# Substitutions in a minibinder against 6-carboxy-5,6,7,8-tetrahydropterin synthase

The target is bacterial 6-carboxy-5,6,7,8-tetrahydropterin synthase.

Target sequence: MPIVKLNCIVTFAASHFLTKYKGKCENLHGHNYKLVITIEDTVKENGMAIDFKDIKQIAEDKVLKIVDHRHLNDIIDNPSAENLAVWVWDKLKNDLPLIKLTVFETEDYYCEYEGK

Starting binder sequence: DDELVESFEKAVKEGKPLFRWLDENGVVIIQRQGDKYGVALYSKKKNKWKNSVVDLENAKIELKEWIREQ

Predicted complex (target, then binder):
Amino acid sequence: MPIVKLNCIVTFAASHFLTKYKGKCENLHGHNYKLVITIEDTVKENGMAIDFKDIKQIAEDKVLKIVDHRHLNDIIDNPSAENLAVWVWDKLKNDLPLIKLTVFETEDYYCEYEGK
Amino acid sequence: DDELVESFEKAVKEGKPLFRWLDENGVVIIQRQGDKYGVALYSKKKNKWKNSVVDLENAKIELKEWIREQ
Repeated sequence: MPIVKLNCIVTFAASHFLTKYKGKCENLHGHNYKLVITIEDTVKENGMAIDFKDIKQIAEDKVLKIVDHRHLNDIIDNPSAENLAVWVWDKLKNDLPLIKLTVFETEDYYCEYEGK
Repeated sequence: DDELVESFEKAVKEGKPLFRWLDENGVVIIQRQGDKYGVALYSKKKNKWKNSVVDLENAKIELKEWIREQ
């Protein structure tokens, strides 16, 4: 049975600020975050791995419902892309066969987290 | 009559470090940063953030402009 990696992309709008080294805070910013959820699954006899709709629904229920249109500092301590990736992993790890999360803070800046 | 601007002005008078407003049009976050304000404005209609650091008067101007654009 073939093993495939499936990628589901979701977006959300949120603001944050960060505390940097030497106590200097980064300025408040709102971002259109992009989250790429990568799972590994087998292709079943019907020619499909896990349904893409189910991946998206789980992400909406477990992550987006909490963070979308929010100020992330109310939810996550010092919400860098890195800390957000770890937080999302913990929200999804029991519902999806996760192998990677990729968090885009901007088009040019992203963090990958593999659960370790 | 704009409840949003009045609410922000009240937060300023009360010395609050962070102002949050969510409605059907989007998200407003304004953070006091010493004598300036960090302003993050999200429009659902445009699916876009506007981010700036400005003085109080310009923060009010940006907020009013955001309201008009919705």

All structures and binding outcomes here are computed rather than measured.

## Trial 1: R20L/Q33R

The starting design is the first baseline. Binder R20, on strand 1, forms a salt bridge with target D74, while Q33, on strand 2, grazes target N27 and L28. Predicted binding after R20L/Q33R is greatly reduced.

The variant has no reliable pose. Leucine cannot form the salt bridge and arginine adds bulk and charge at 33, but their effects cannot be separated. The baseline stays.

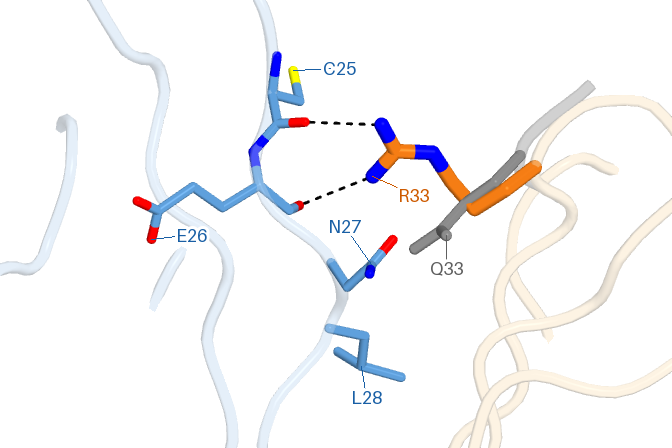
Q33R near target C25, E26, N27 and L28, with the old side chain gray, the new one orange and target residues blue. Dashes in these pictures mark polar contacts in a single prediction; the discussion ignores those that don't recur across predictions.

## Trial 2: I29L/W49F

Binder I29, on strand 2, rests against target L28 and H71. W49, on strand 4, covers target A13, A14, S15, G30 and H31, and hydrogen-bonds to N32 and the H31 backbone. With both substitutions, binding is expected to fall far below the baseline.

The model cannot place this variant with confidence, and it is dropped. Phenylalanine is smaller than tryptophan and lacks its NH donor, a plausible cost, though leucine's different branching may also matter.

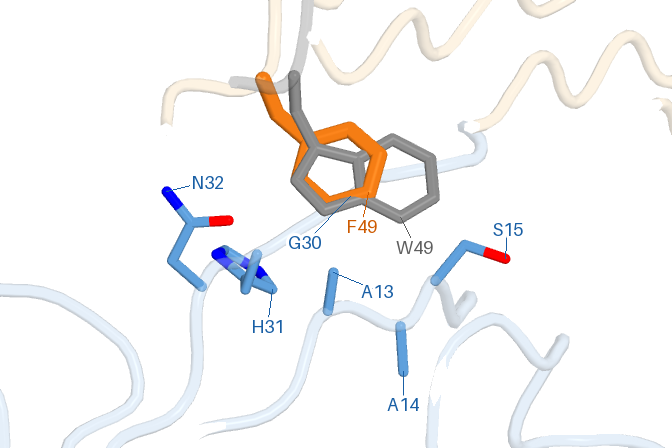
W49F beside target A13, A14, S15, G30, H31 and N32.

## Trial 3: V27W/K48F

Binder V27, on strand 2, contacts target H69, and K48, on strand 4, only brushes target N32. In the modelled complex, V27W/K48F binds much less favorably than the baseline.

No dependable pose emerges. Tryptophan may be too large for the space beside H69, but K48F could contribute too. Neither is kept.

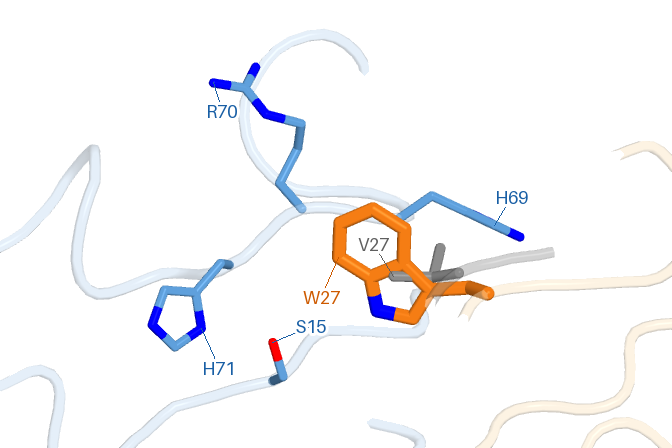
V27W with target S15, H69, R70 and H71.

## Trial 4: L22R/Y42F

Binder L22, on strand 1, lies against target R70, and Y42, on strand 3, against target A13 and H69. Predicted binding after L22R/Y42F is improved.

R22 reaches H69 as well as R70, despite bringing two positive charges close together. F42 keeps both of tyrosine's contacts without the hydroxyl. The longer reach at 22 or the less polar ring at 42 could explain the gain. The pair becomes the baseline.

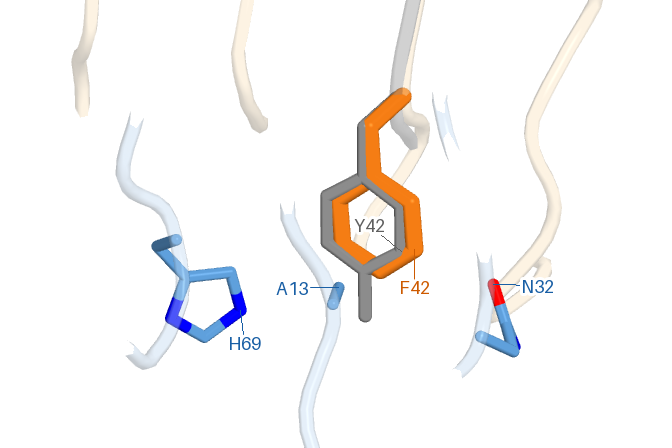
Y42F next to target A13, N32 and H69.

## Trial 5: Q31Y/W49H

Binder Q31, on strand 2, packs against target F17 and L28, while W49 spans the target's A13–S15 and G30–N32 segments. This variant is expected to bind far more weakly than the baseline.

Its placement is uncertain. Histidine can donate a hydrogen bond but covers less surface than tryptophan, and a rigid tyrosine may fit poorly at 31. Either could be responsible, and both are discarded.

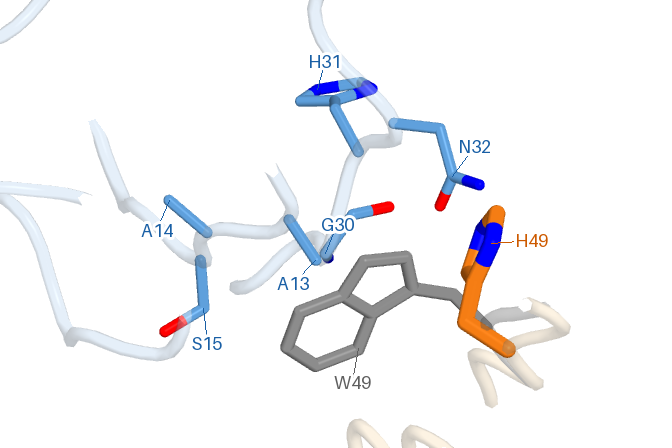
W49H overlaid on the baseline pose, with target A13, A14, S15, G30, H31 and N32.

## Trial 6: A40V/F42Y

On strand 3, binder A40 touches target L28, and F42 touches target A13 and H69. In the model, A40V/F42Y binds much less favorably than the baseline.

No convincing pose is found. The starting design docks with Y42, so suspicion falls on valine crowding L28, although A40V is not tested alone. The baseline is retained.

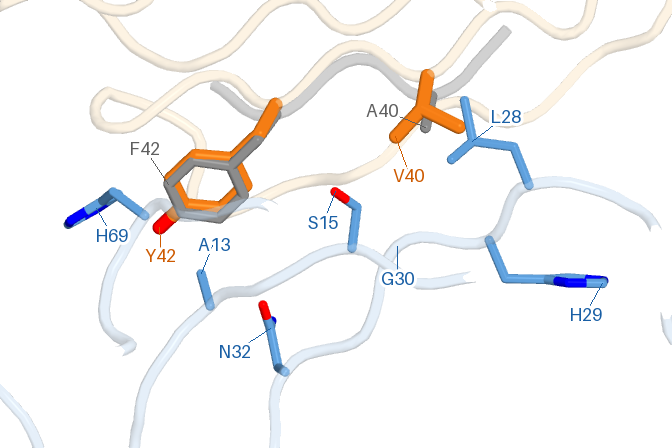
A40V and F42Y among target A13, S15, L28, H29, G30, N32 and H69.

## Trial 7: L18A

Binder L18, on strand 1, makes only glancing contact with target H71. Predicted binding after L18A is reduced.

A18 has no steady target contact. Elsewhere, binder Q33 gains a hydrogen bond to the target E26 backbone, while Q31 loses its packing on L28. These shifts suggest that leucine helps position its neighbors, so L18 stays.

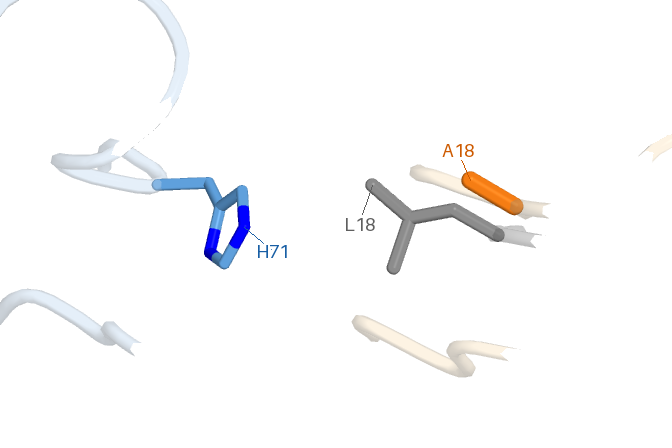
L18A near target H71.

## Trial 8: F42M

The ring of binder F42 sits against target A13 and H69. With methionine in its place, binding is expected to decrease sharply from the baseline.

M42 touches the same residues, and binder R20 even adds packing on target D74, so the contacts do not explain the loss. A flat, rigid ring may fit this surface better than a flexible chain. F42 is kept.

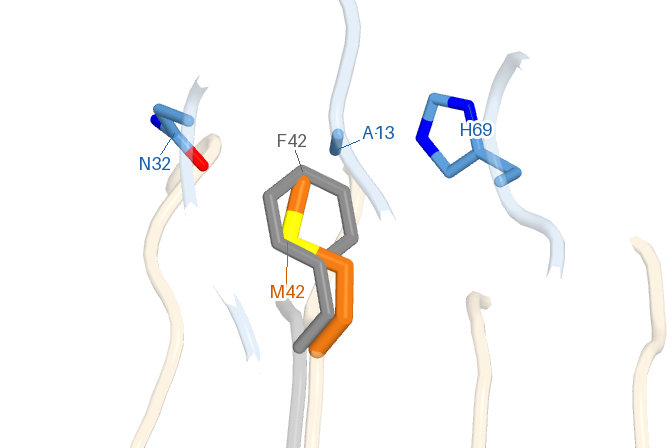
F42M with target A13, N32 and H69.

## Trial 9: N47T

Binder N47, on strand 4, hydrogen-bonds through its backbone to target N32. In the computed complex, N47T binds less favorably than the baseline.

T47 preserves that bond, leaving no obvious cause among the contacts. Threonine's branching may suit the local backbone shape less well. The baseline is unchanged.

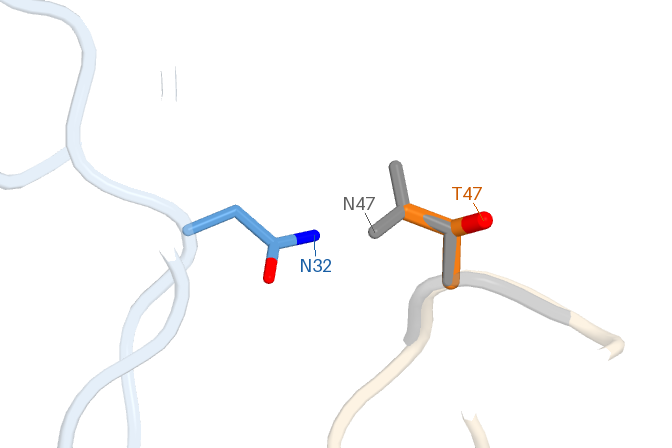
N47T beside target N32.

## Trial 10: L18Y/K44A

Binder L18 skims target H71, and K44, in a loop, leans on target H69. Predicted binding after L18Y/K44A is weaker.

Neither new residue holds a steady target contact. Removing lysine's long chain from H69 is a plausible cost, but tyrosine may share the blame. The pair is set aside.

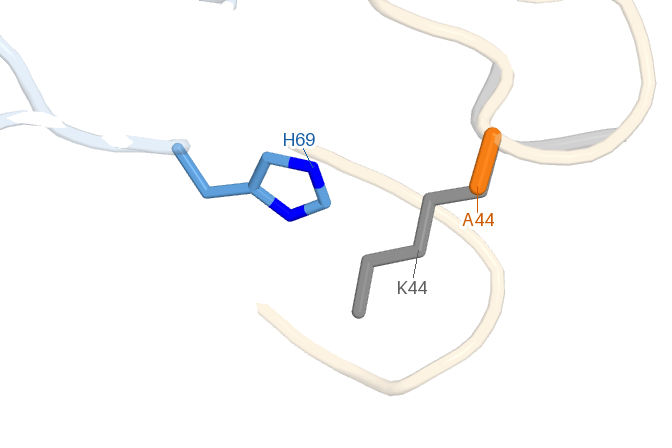
K44A near target H69.

## Trial 11: V27G

Binder V27 supplies a compact hydrophobic contact to target H69. With V27G, binding is expected to drop far below the baseline.

The model settles on no reliable pose. Glycine removes the side chain and may loosen strand 2. Taken with trial 3, this suggests that the position needs a modestly sized side chain, and V27 remains.

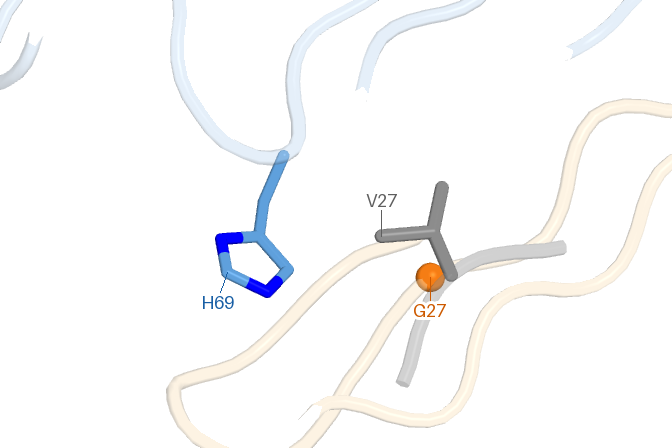
V27G next to target H69.

## Trial 12: N51S

Binder N51, on strand 4, packs against target H29 and hydrogen-bonds to the G30 backbone. In the model, N51S binds far less favorably than the baseline.

S51 only grazes L28, H29 and G30, the hydrogen bond is gone, and binder Q31 loses its packing on L28. Serine is polar but probably too short to do asparagine's job. It is not adopted.

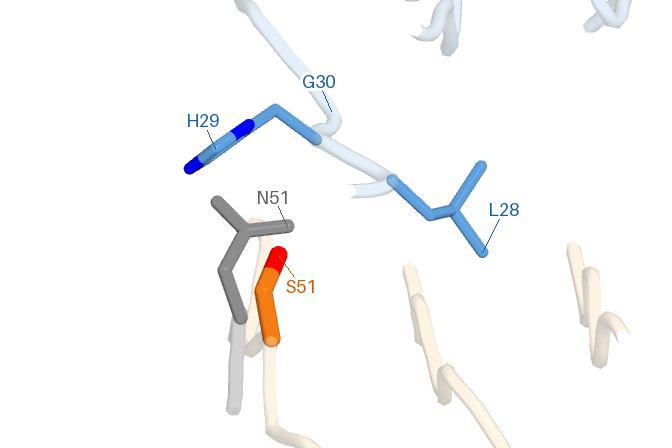
N51S with target L28, H29 and G30.

## Trial 13: Q31R

Binder Q31 lies against target F17 and L28. Predicted binding after Q31R is improved.

R31 keeps both contacts, and binder Q33 gains hydrogen bonds to target N27 and the L28 backbone. Arginine's long, flexible chain may fit these hydrophobic residues while letting Q33 settle against the target loop. Q31R joins the baseline.

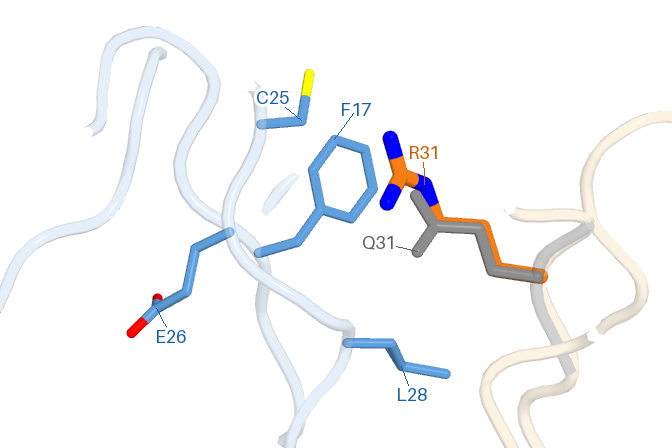
Q31R beside target F17, C25, E26 and L28.

## Trial 14: R22E/F42A

Binder R22 contacts target H69 and R70, and F42 contacts target A13 and H69. With R22E/F42A, binding is expected to decrease greatly relative to the baseline.

No trustworthy pose results. Glutamate could in principle pair with R70, but both substitutions shorten side chains around H69. Losing the ring is a likely cost, given trial 8, though R22E cannot be judged separately. Neither is carried forward.

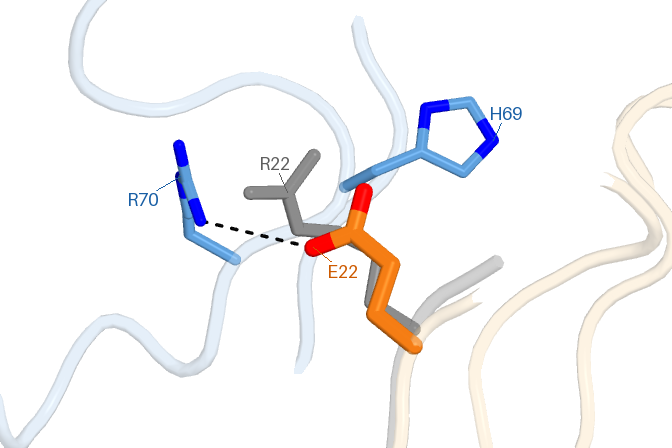
R22E near target H69 and R70.

## Trial 15: L18F

Binder L18 sits at the fringe of the interface, just reaching target H71. In the modelled complex, L18F binds less favorably than the baseline.

F18 packs against H71, so the added contact does not explain the result. Since the alanine and tyrosine variants also fall short, leucine may best fit the binder's own packing. It stays.

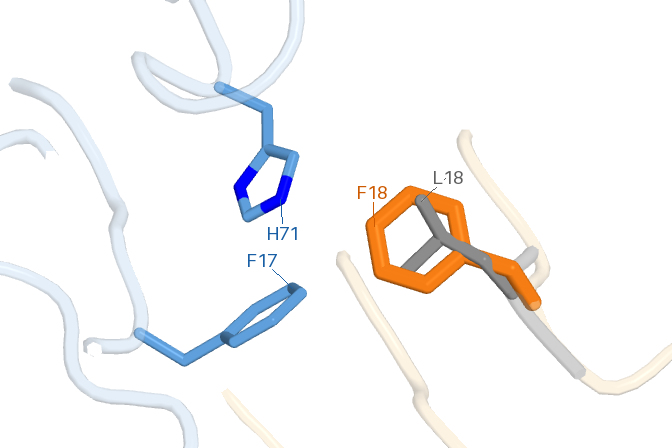
L18F with target F17 and H71.

## Trial 16: R20E/Q33Y

Binder R20 forms the salt bridge with target D74. Q33 packs against target N27 and hydrogen-bonds to it and to the L28 backbone. Predicted binding after R20E/Q33Y is about unchanged.

E20 packs against H71 but brings a like charge near D74, and binder L18 now packs on H71 too. Y33 keeps the N27 packing and L28 bond but loses the bond to N27. New packing may offset the lost polar contacts, and the salt bridge appears dispensable in this combination. The baseline stands.

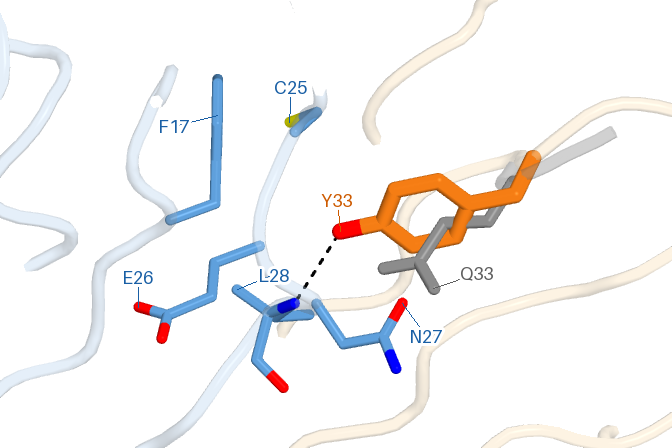
Q33Y beside target F17, C25, E26, N27 and L28.

## The final design

The best design is the trial 13 variant, carrying L22R/Q31R/Y42F. It is predicted to bind far better than the starting design, with a confidently modelled interface.

Final binder sequence: DDELVESFEKAVKEGKPLFRWRDENGVVIIRRQGDKYGVALFSKKKNKWKNSVVDLENAKIELKEWIREQ

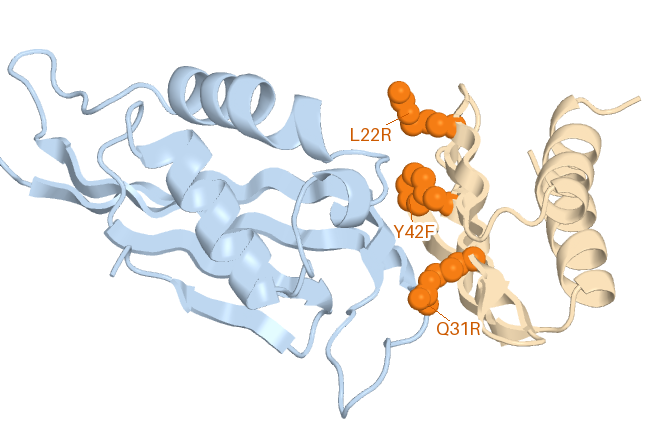
The final complex, with the target pale blue, the binder pale orange and side chains that differ from the start as orange spheres.

## What this target wants

The predictions favor a binder sheet with a large aromatic residue and well-placed hydrogen bonds on strand 4. Binder W49 covers target A13–S15 and G30–H31, N51 reaches the G30 backbone, and N47 bonds to N32. Variants with smaller residues at 49 fare poorly, though always alongside another substitution, while N51S and N47T each weaken predicted binding alone.

Around target H69 and R70, the preferred binder residues are a compact V27, an aromatic F42, and long chains at R22 and K44, with R22 and F42 supported as a pair. Around target F17, N27 and L28, the model favors a flexible R31 and a hydrogen-bonding Q33, with I29 and a small A40 against L28 and V53 against N27.

The predictions argue against glycine at binder position 27, methionine at 42 and replacing L18, and less certainly against extra bulk at 27 or 40. Charge alone is a poor guide: the favored design places binder R22 beside target R70, and one variant gives up the D74 salt bridge at no clear predicted cost.